# Mutations in a helical minibinder against a euryarchaeal RNA-binding protein

A phenylalanine on a loop was the most distinctive residue of the binding site on the target, an RNA-binding protein from Euryarchaeota. The site also took in strands where aliphatic side chains lay among arginines and lysines.

Target sequence: MAGLPVHSVNWTVLASGVAHIERISAALAWLGGAPEQVTVEKTRSFHRSPMHIVSVRLDKRGAARAGVIRLGEDLLSELRVELAARIDEDNVLHVRLDLSSLVSGRIASSVSSAADDVVKGRIKLEVYPGSTPVEVADSLLASAAVDARDQGMPPAPE

The binder had 66 residues and met the target with two helices.

Starting sequence: VSKQDYEAFEIMSDELFLLVADFRRAVREGSSLSEIRSQFDKVVRQAEELRDYLEFMEREERKENQ

All structures and effects on binding were predicted computationally, and none was measured. Each variant was built on and compared with the parent sequence, meaning the best design at that point. Mutations always refer to the binder.

(1) The first variant combined Gln4→Met, Glu7→Tyr and Ile11→Tyr in helix 1 with Glu49→Leu in helix 2. On the target, Gln4 had contacted Glu41 and Thr43, Glu7 had touched Ile53 and paired with Arg57, Ile11 had met Thr12, and Glu49 had grazed Phe46 and His47. Together the mutations made predicted binding weaker. Tyr11 spread across target Thr12, Val13, Leu14 and Lys120, and Leu49 rested on target Phe46, but Tyr7 lost the salt bridge. The added packing may not have repaid the cost of fitting bulky rings against the strands.

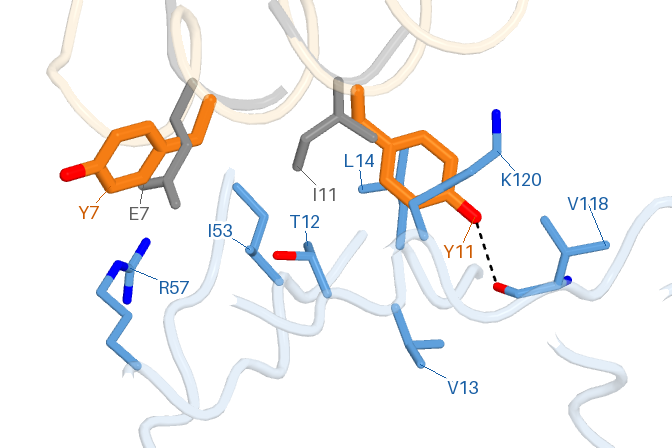
Ile11→Tyr and Glu7→Tyr near target Thr12, Leu14, Arg57 and Lys120, with old side chains gray, new ones orange and target residues blue. Here and below, any dashes link polar atoms that lie close in one sampled model; the discussion ignores those that don't recur across predictions.

(2) Glu49→Ser shortened the helix 2 residue that had skimmed target Phe46 and His47. The predicted outcome was a complex of essentially unchanged stability. Ser49 kept only a faint contact with target Phe46, suggesting that the glutamate had contributed little.

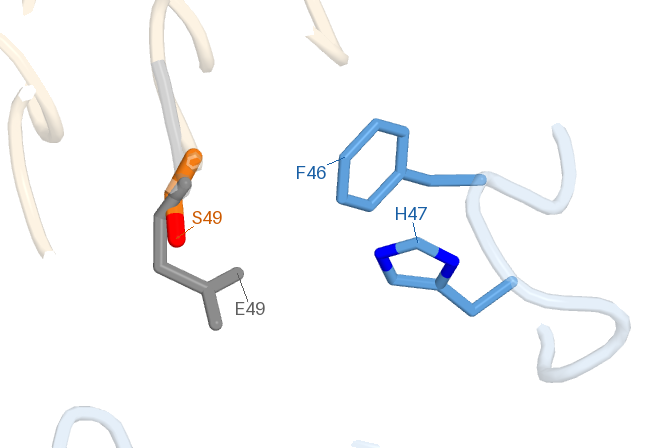
Glu49→Ser beside target Phe46 and His47.

(3) Glu7→Tyr, Phe17→Asn, Phe56→His and Glu60→Gln altered both helices. Glu7 and Glu60 had formed salt bridges with target Arg57 and Arg44, respectively. Phe17 had lain against target Arg86, Asp88 and His94, and Phe56 against target Arg44, Ser45 and Phe46. The variant was predicted to bind far less tightly than the parent sequence. It could not be placed reliably on the target, perhaps because broad aromatic contacts had been removed from both helices at once.

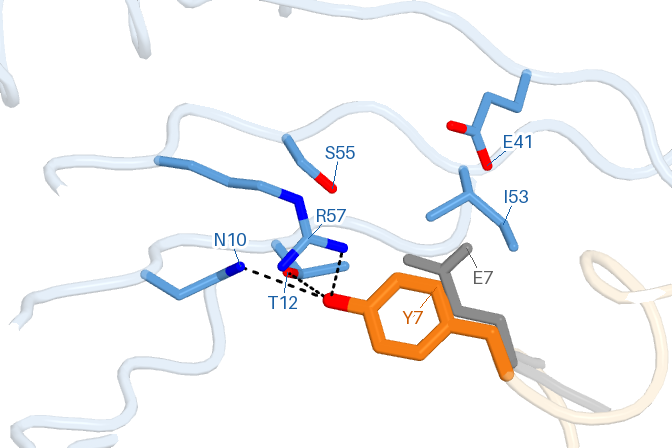
Glu7→Tyr among target Thr12, Glu41, Ile53 and Arg57.

(4) Glu7→Ala truncated a side chain that had touched target Ile53 and paired with Arg57 while lying near the like-charged target Glu41. The mutation had no appreciable effect on modelled binding. Ala7 only brushed target Ile53. Relief of charge repulsion may have offset the lost salt bridge.

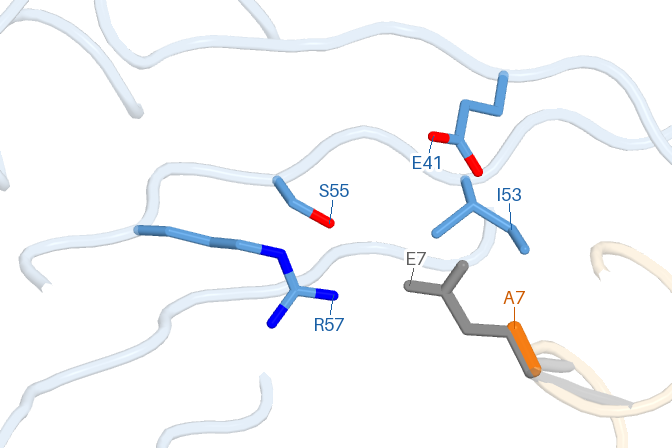
Glu7→Ala near target Glu41, Ile53 and Arg57.

(5) Asp52→Thr replaced a helix 2 residue in marginal contact with target Phe46. Predicted binding after the mutation was about the same. Thr52 made an equally slight contact with target His47, consistent with a position at the rim of the interface.

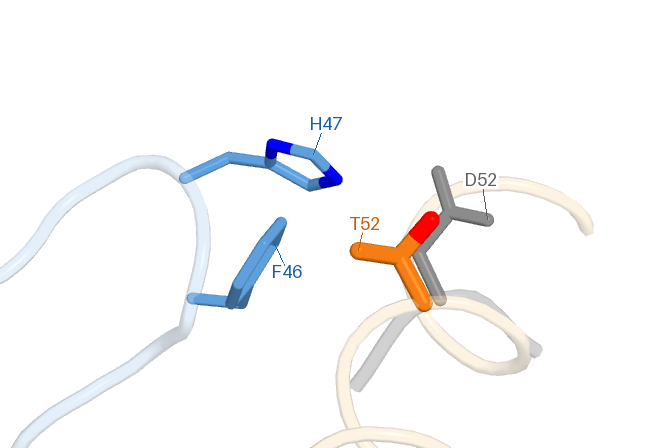
Asp52→Thr beside target Phe46 and His47.

(6) Glu7→Gln, Ala8→Gly, Arg28→Glu and Glu60→Leu were introduced together. Ala8 had rested on target Leu14, while Glu7, Arg28 and Glu60 had paired with target Arg57, Glu82 and Arg44, respectively. With these mutations applied, binding was expected to be greatly reduced. No dependable arrangement of the complex emerged. Lost ion pairs, a new acid facing target Glu82 and a helix-loosening glycine could all have contributed.

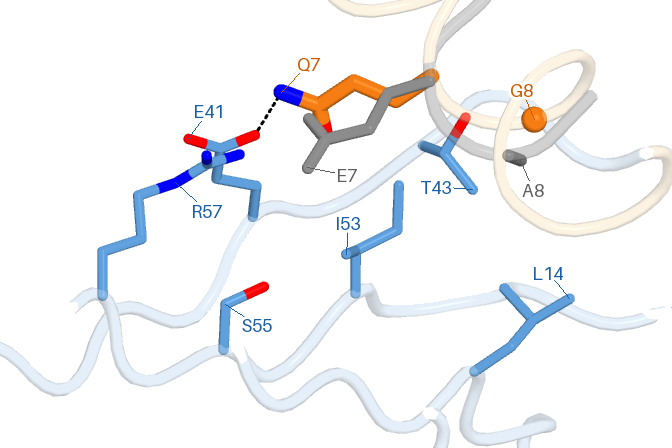
Glu7→Gln and Ala8→Gly near target Leu14, Thr43, Ile53 and Arg57.

(7) Gln4→Met, Glu15→Asp, Arg25→Ala and Arg28→Gln all lay in helix 1. Gln4 had touched target Glu41 and Thr43, Glu15 had bridged target Arg96 and Lys120, and both binder arginines had engaged target Glu82. The mutations made computed binding much weaker. The binder's placement was too uncertain to assign contacts. Removing both arginines may have left binder Glu29 facing target Glu82 without compensating positive charge.

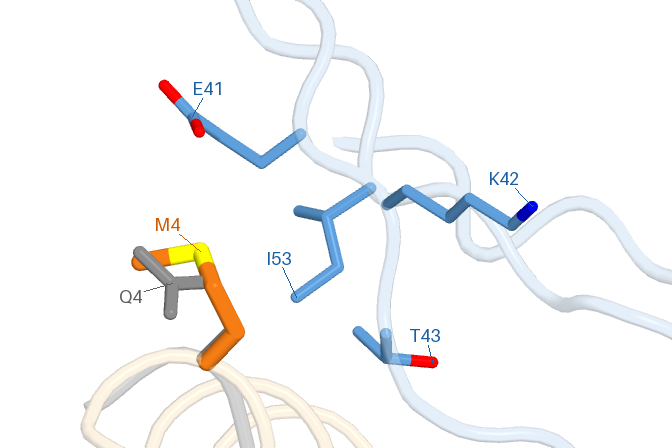
Gln4→Met near target Glu41, Lys42, Thr43 and Ile53.

(8) Glu60→Ala removed the helix 2 carboxylate that had paired with target Arg44. The mutation left the modelled complex about as stable as before. Ala60 still lay against that arginine, and binder Asp5 gained contact with it, including a hydrogen bond to its backbone, which possibly made up for the salt bridge.

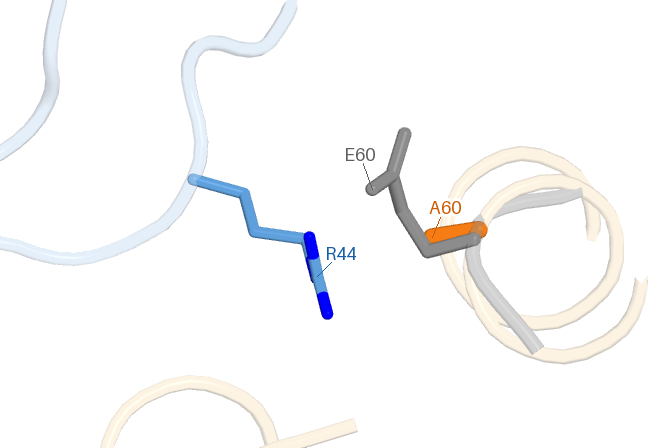
Glu60→Ala beside target Arg44.

(9) Tyr53→Gln changed a helix 2 residue that had hydrogen-bonded to target Thr43 and leaned on target Phe46 and Met51. The variant was predicted to bind more tightly than the parent sequence and replaced it. Gln53 hydrogen-bonded to the backbone of target Arg44 and contacted Ser45, while binder Ala8 gained contact with target Ile53. A slim, flexible amide probably suited the loop's backbone better than the rigid ring did.

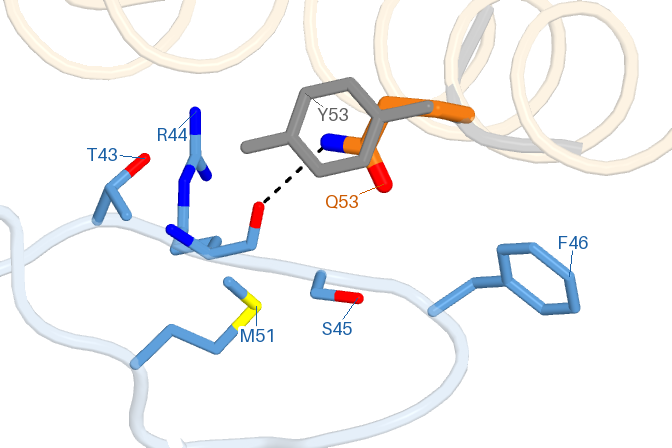
Tyr53→Gln among target Thr43, Arg44, Ser45, Phe46 and Met51.

(10) Glu15→Val placed a small hydrophobic residue where helix 1 had formed salt bridges with target Arg96 and Lys120. The computed effect on binding was neutral. Val15 scarcely reached target Lys120, although binder Ile11 and Asp14 now contacted that lysine. The salt bridges appeared dispensable, perhaps because pairing charges also requires stripping water from them.

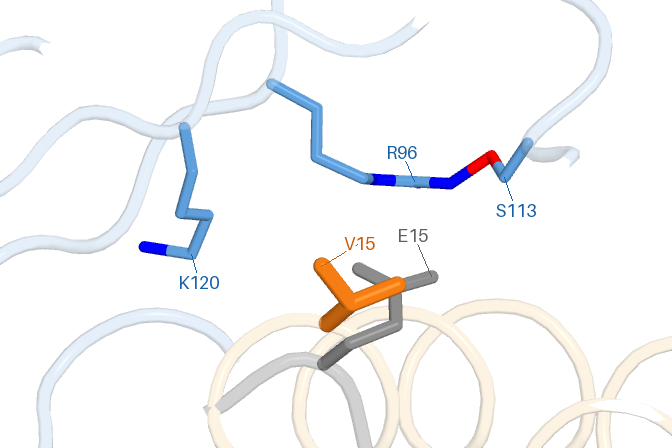
Glu15→Val near target Arg96, Ser113 and Lys120.

(11) This variant carried Asp5→Arg, Arg25→Tyr, Glu49→Leu and Glu60→Asp. Asp5 had bonded with target Thr43 and Arg44, Arg25 with target Glu82, Glu49 with target His47, and Glu60 with target Arg44. Predicted binding after these mutations was far weaker. Arg5 and Leu49 made no lasting contact, whereas Tyr25 still touched target Glu82 and Asp60 kept its salt bridge. Charge reversal beside target Arg44 was a plausible cause but was not tested alone.

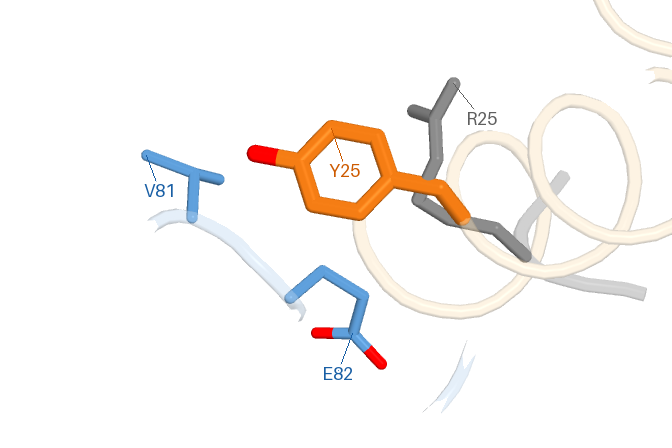
Arg25→Tyr beside target Val81 and Glu82.

(12) Gln4→Gly removed a side chain near the start of helix 1 that had rested on target Glu41. With this mutation applied, binding was expected to be reduced. Gly4 only grazed target Glu41, Thr43 and Ile53, and binder Glu49 lost its hydrogen bond to target His47. Glycine probably both gave up packing and encouraged the helix end to fray.

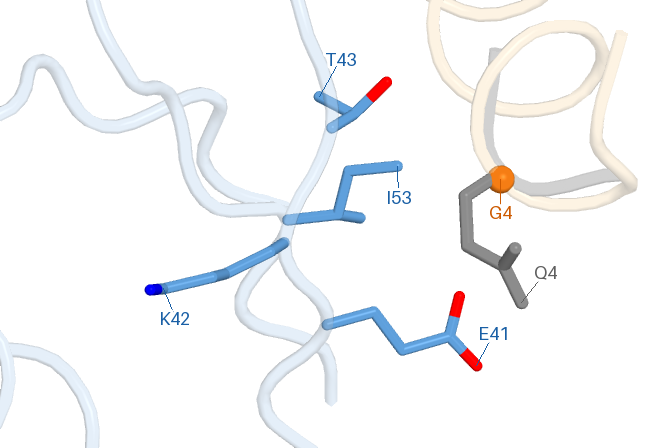
Gln4→Gly near target Glu41, Thr43 and Ile53.

(13) Arg25→His replaced a helix 1 residue that had formed a salt bridge with target Glu82. The mutation made little difference to predicted binding. His25 stayed against that glutamate, but neither it nor binder Arg28 now formed an ion pair there, suggesting that these pairs added little.

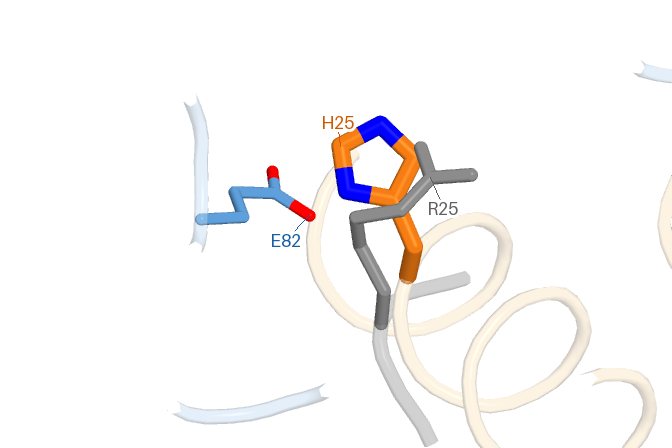
Arg25→His beside target Glu82.

(14) Glu7→Asn, Asp22→Glu, Phe56→Asp and Glu64→Tyr were combined. Glu7 and Asp22 had paired with target Arg57 and Arg96, respectively, Phe56 had covered target Arg44 through Phe46, and Glu64 had no persistent partner. The predicted outcome was a strongly destabilized complex. Glu22 kept its salt bridge and Tyr64 remained unengaged, but Asn7 lost its ion pair and Asp56 hardly reached the loop. Since Glu7→Ala had been tolerated, loss of the aromatic ring was the likeliest cause, though an unproven one.

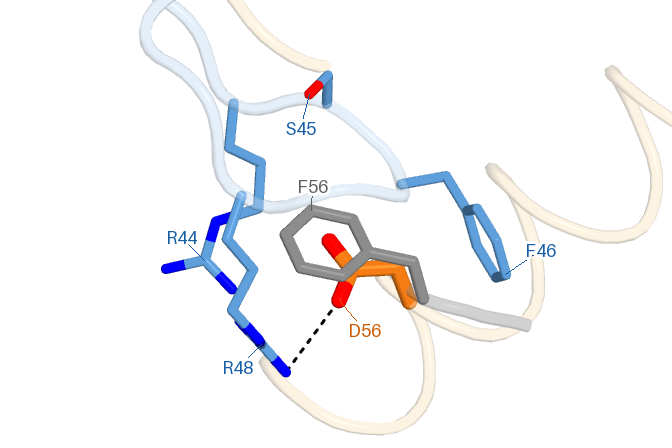
Phe56→Asp near target Arg44, Ser45, Phe46 and Arg48.

(15) Glu15→Leu replaced the glutamate that had bridged target Arg96 and Lys120. The variant was modelled to bind more tightly than the parent sequence, and the mutation was carried forward with Gln53. Leu15 nestled against target Arg96, Ala115 and Lys120, and binder Ile11, Asp14 and Leu18 gained contact with that lysine. Arginine and lysine have long hydrocarbon stems, which leucine probably reached better than the shorter valine.

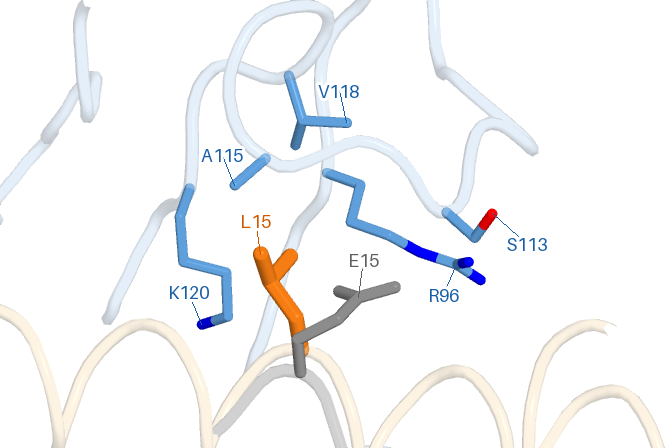
Glu15→Leu among target Arg96, Ala115, Val118 and Lys120.

(16) Gln4→Glu, Leu19→Ile, Arg25→Lys and Asp52→Asn changed residues that had contacted target Glu41, Ser113, Glu82 and Phe46, respectively. The computed effect on binding was favorable, and this variant became the parent sequence. Each new residue kept the same partner, Glu4 despite the like charge, and binder Glu49 gained contact with target Phe46. These small differences did not clearly explain the improvement.

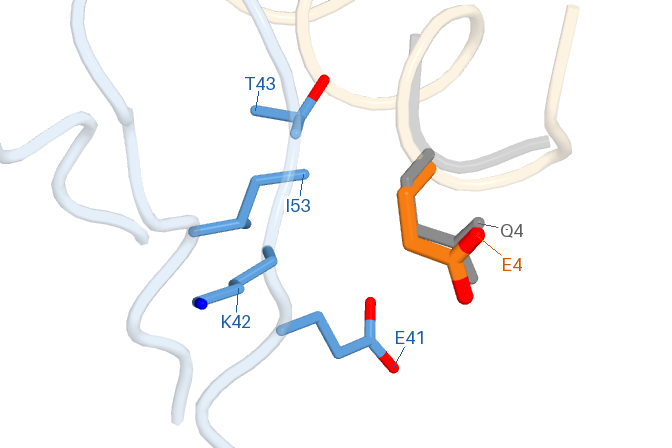
Gln4→Glu near target Glu41, Lys42, Thr43 and Ile53.

(17) Glu4→Gln restored the original amide where the acid had lain against target Glu41. Predicted binding after the reversion was about the same, so Glu4 was retained. Gln4 kept the contact without the like charge. Charge here thus seemed unimportant, and the preceding gain probably arose among the other three mutations.

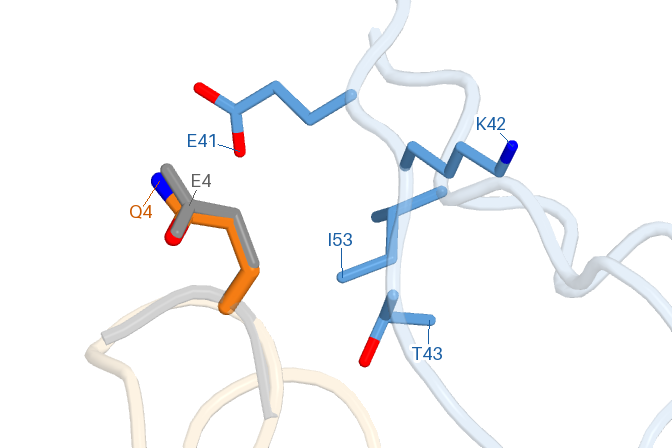
Glu4→Gln near target Glu41, Lys42, Thr43 and Ile53.

(18) Met12→Ile changed a helix 1 residue that had lightly touched target Leu14. With this mutation applied, binding was expected to be reduced. Ile12 and binder Ala8 both settled on target Leu14, but Ala8 lost target Ile53, and binder Ile11 lost target Leu14 and Lys120. The β-branched side chain may have improved its own contact at the expense of its neighbors' fit.

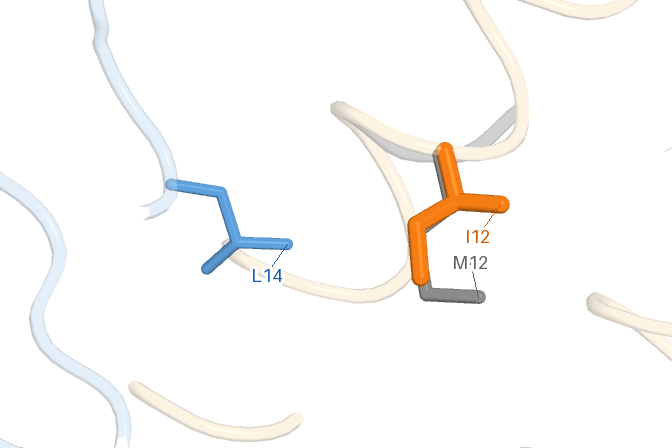
Met12→Ile beside target Leu14.

The best design was variant 16, which carried Gln4→Glu, Glu15→Leu, Leu19→Ile, Arg25→Lys, Asp52→Asn and Tyr53→Gln. It was predicted to bind far better than the starting design, and its interface was modelled with confidence.

Final sequence: VSKEDYEAFEIMSDLLFLIVADFRKAVREGSSLSEIRSQFDKVVRQAEELRNQLEFMEREERKENQ

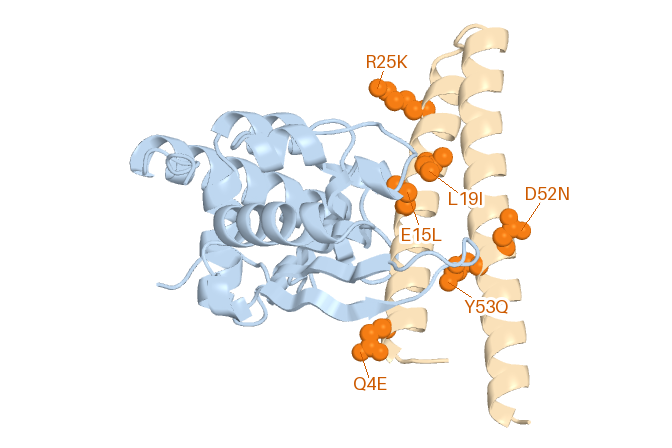
The final complex, with the target pale blue, the binder pale orange and side chains that differ from the start as orange spheres.

The predictions most clearly favored two binder residues: leucine at position 15, against target Arg96 and Ala115, and glutamine at 53, hydrogen-bonded in the final model to the backbone of target Arg44 and Phe46. The favored designs also kept hydrophobic Ala8, Ile11, Phe17 and Leu18 along helix 1, Phe56 over the target loop, and aspartates at 5, 14 and 22 facing target Thr43, Arg122 and Arg96. The case for these rested on contacts and, for some, combined mutations, since none was changed alone. Binder positions 7, 25, 49, 52 and 60 each tolerated a single uncharged replacement, and position 4 accepted glutamine or glutamate.

The predictions disfavored glycine at 4, isoleucine at 12 and the combination that put tyrosines at 7 and 11. They most strongly disfavored combinations that removed an interface phenylalanine, reversed the charge at 5 or 28, or neutralized both 25 and 28. Overall, they favored well-fitted hydrophobic packing and hydrogen bonding to the loop backbone over the preservation of any individually tested salt bridge.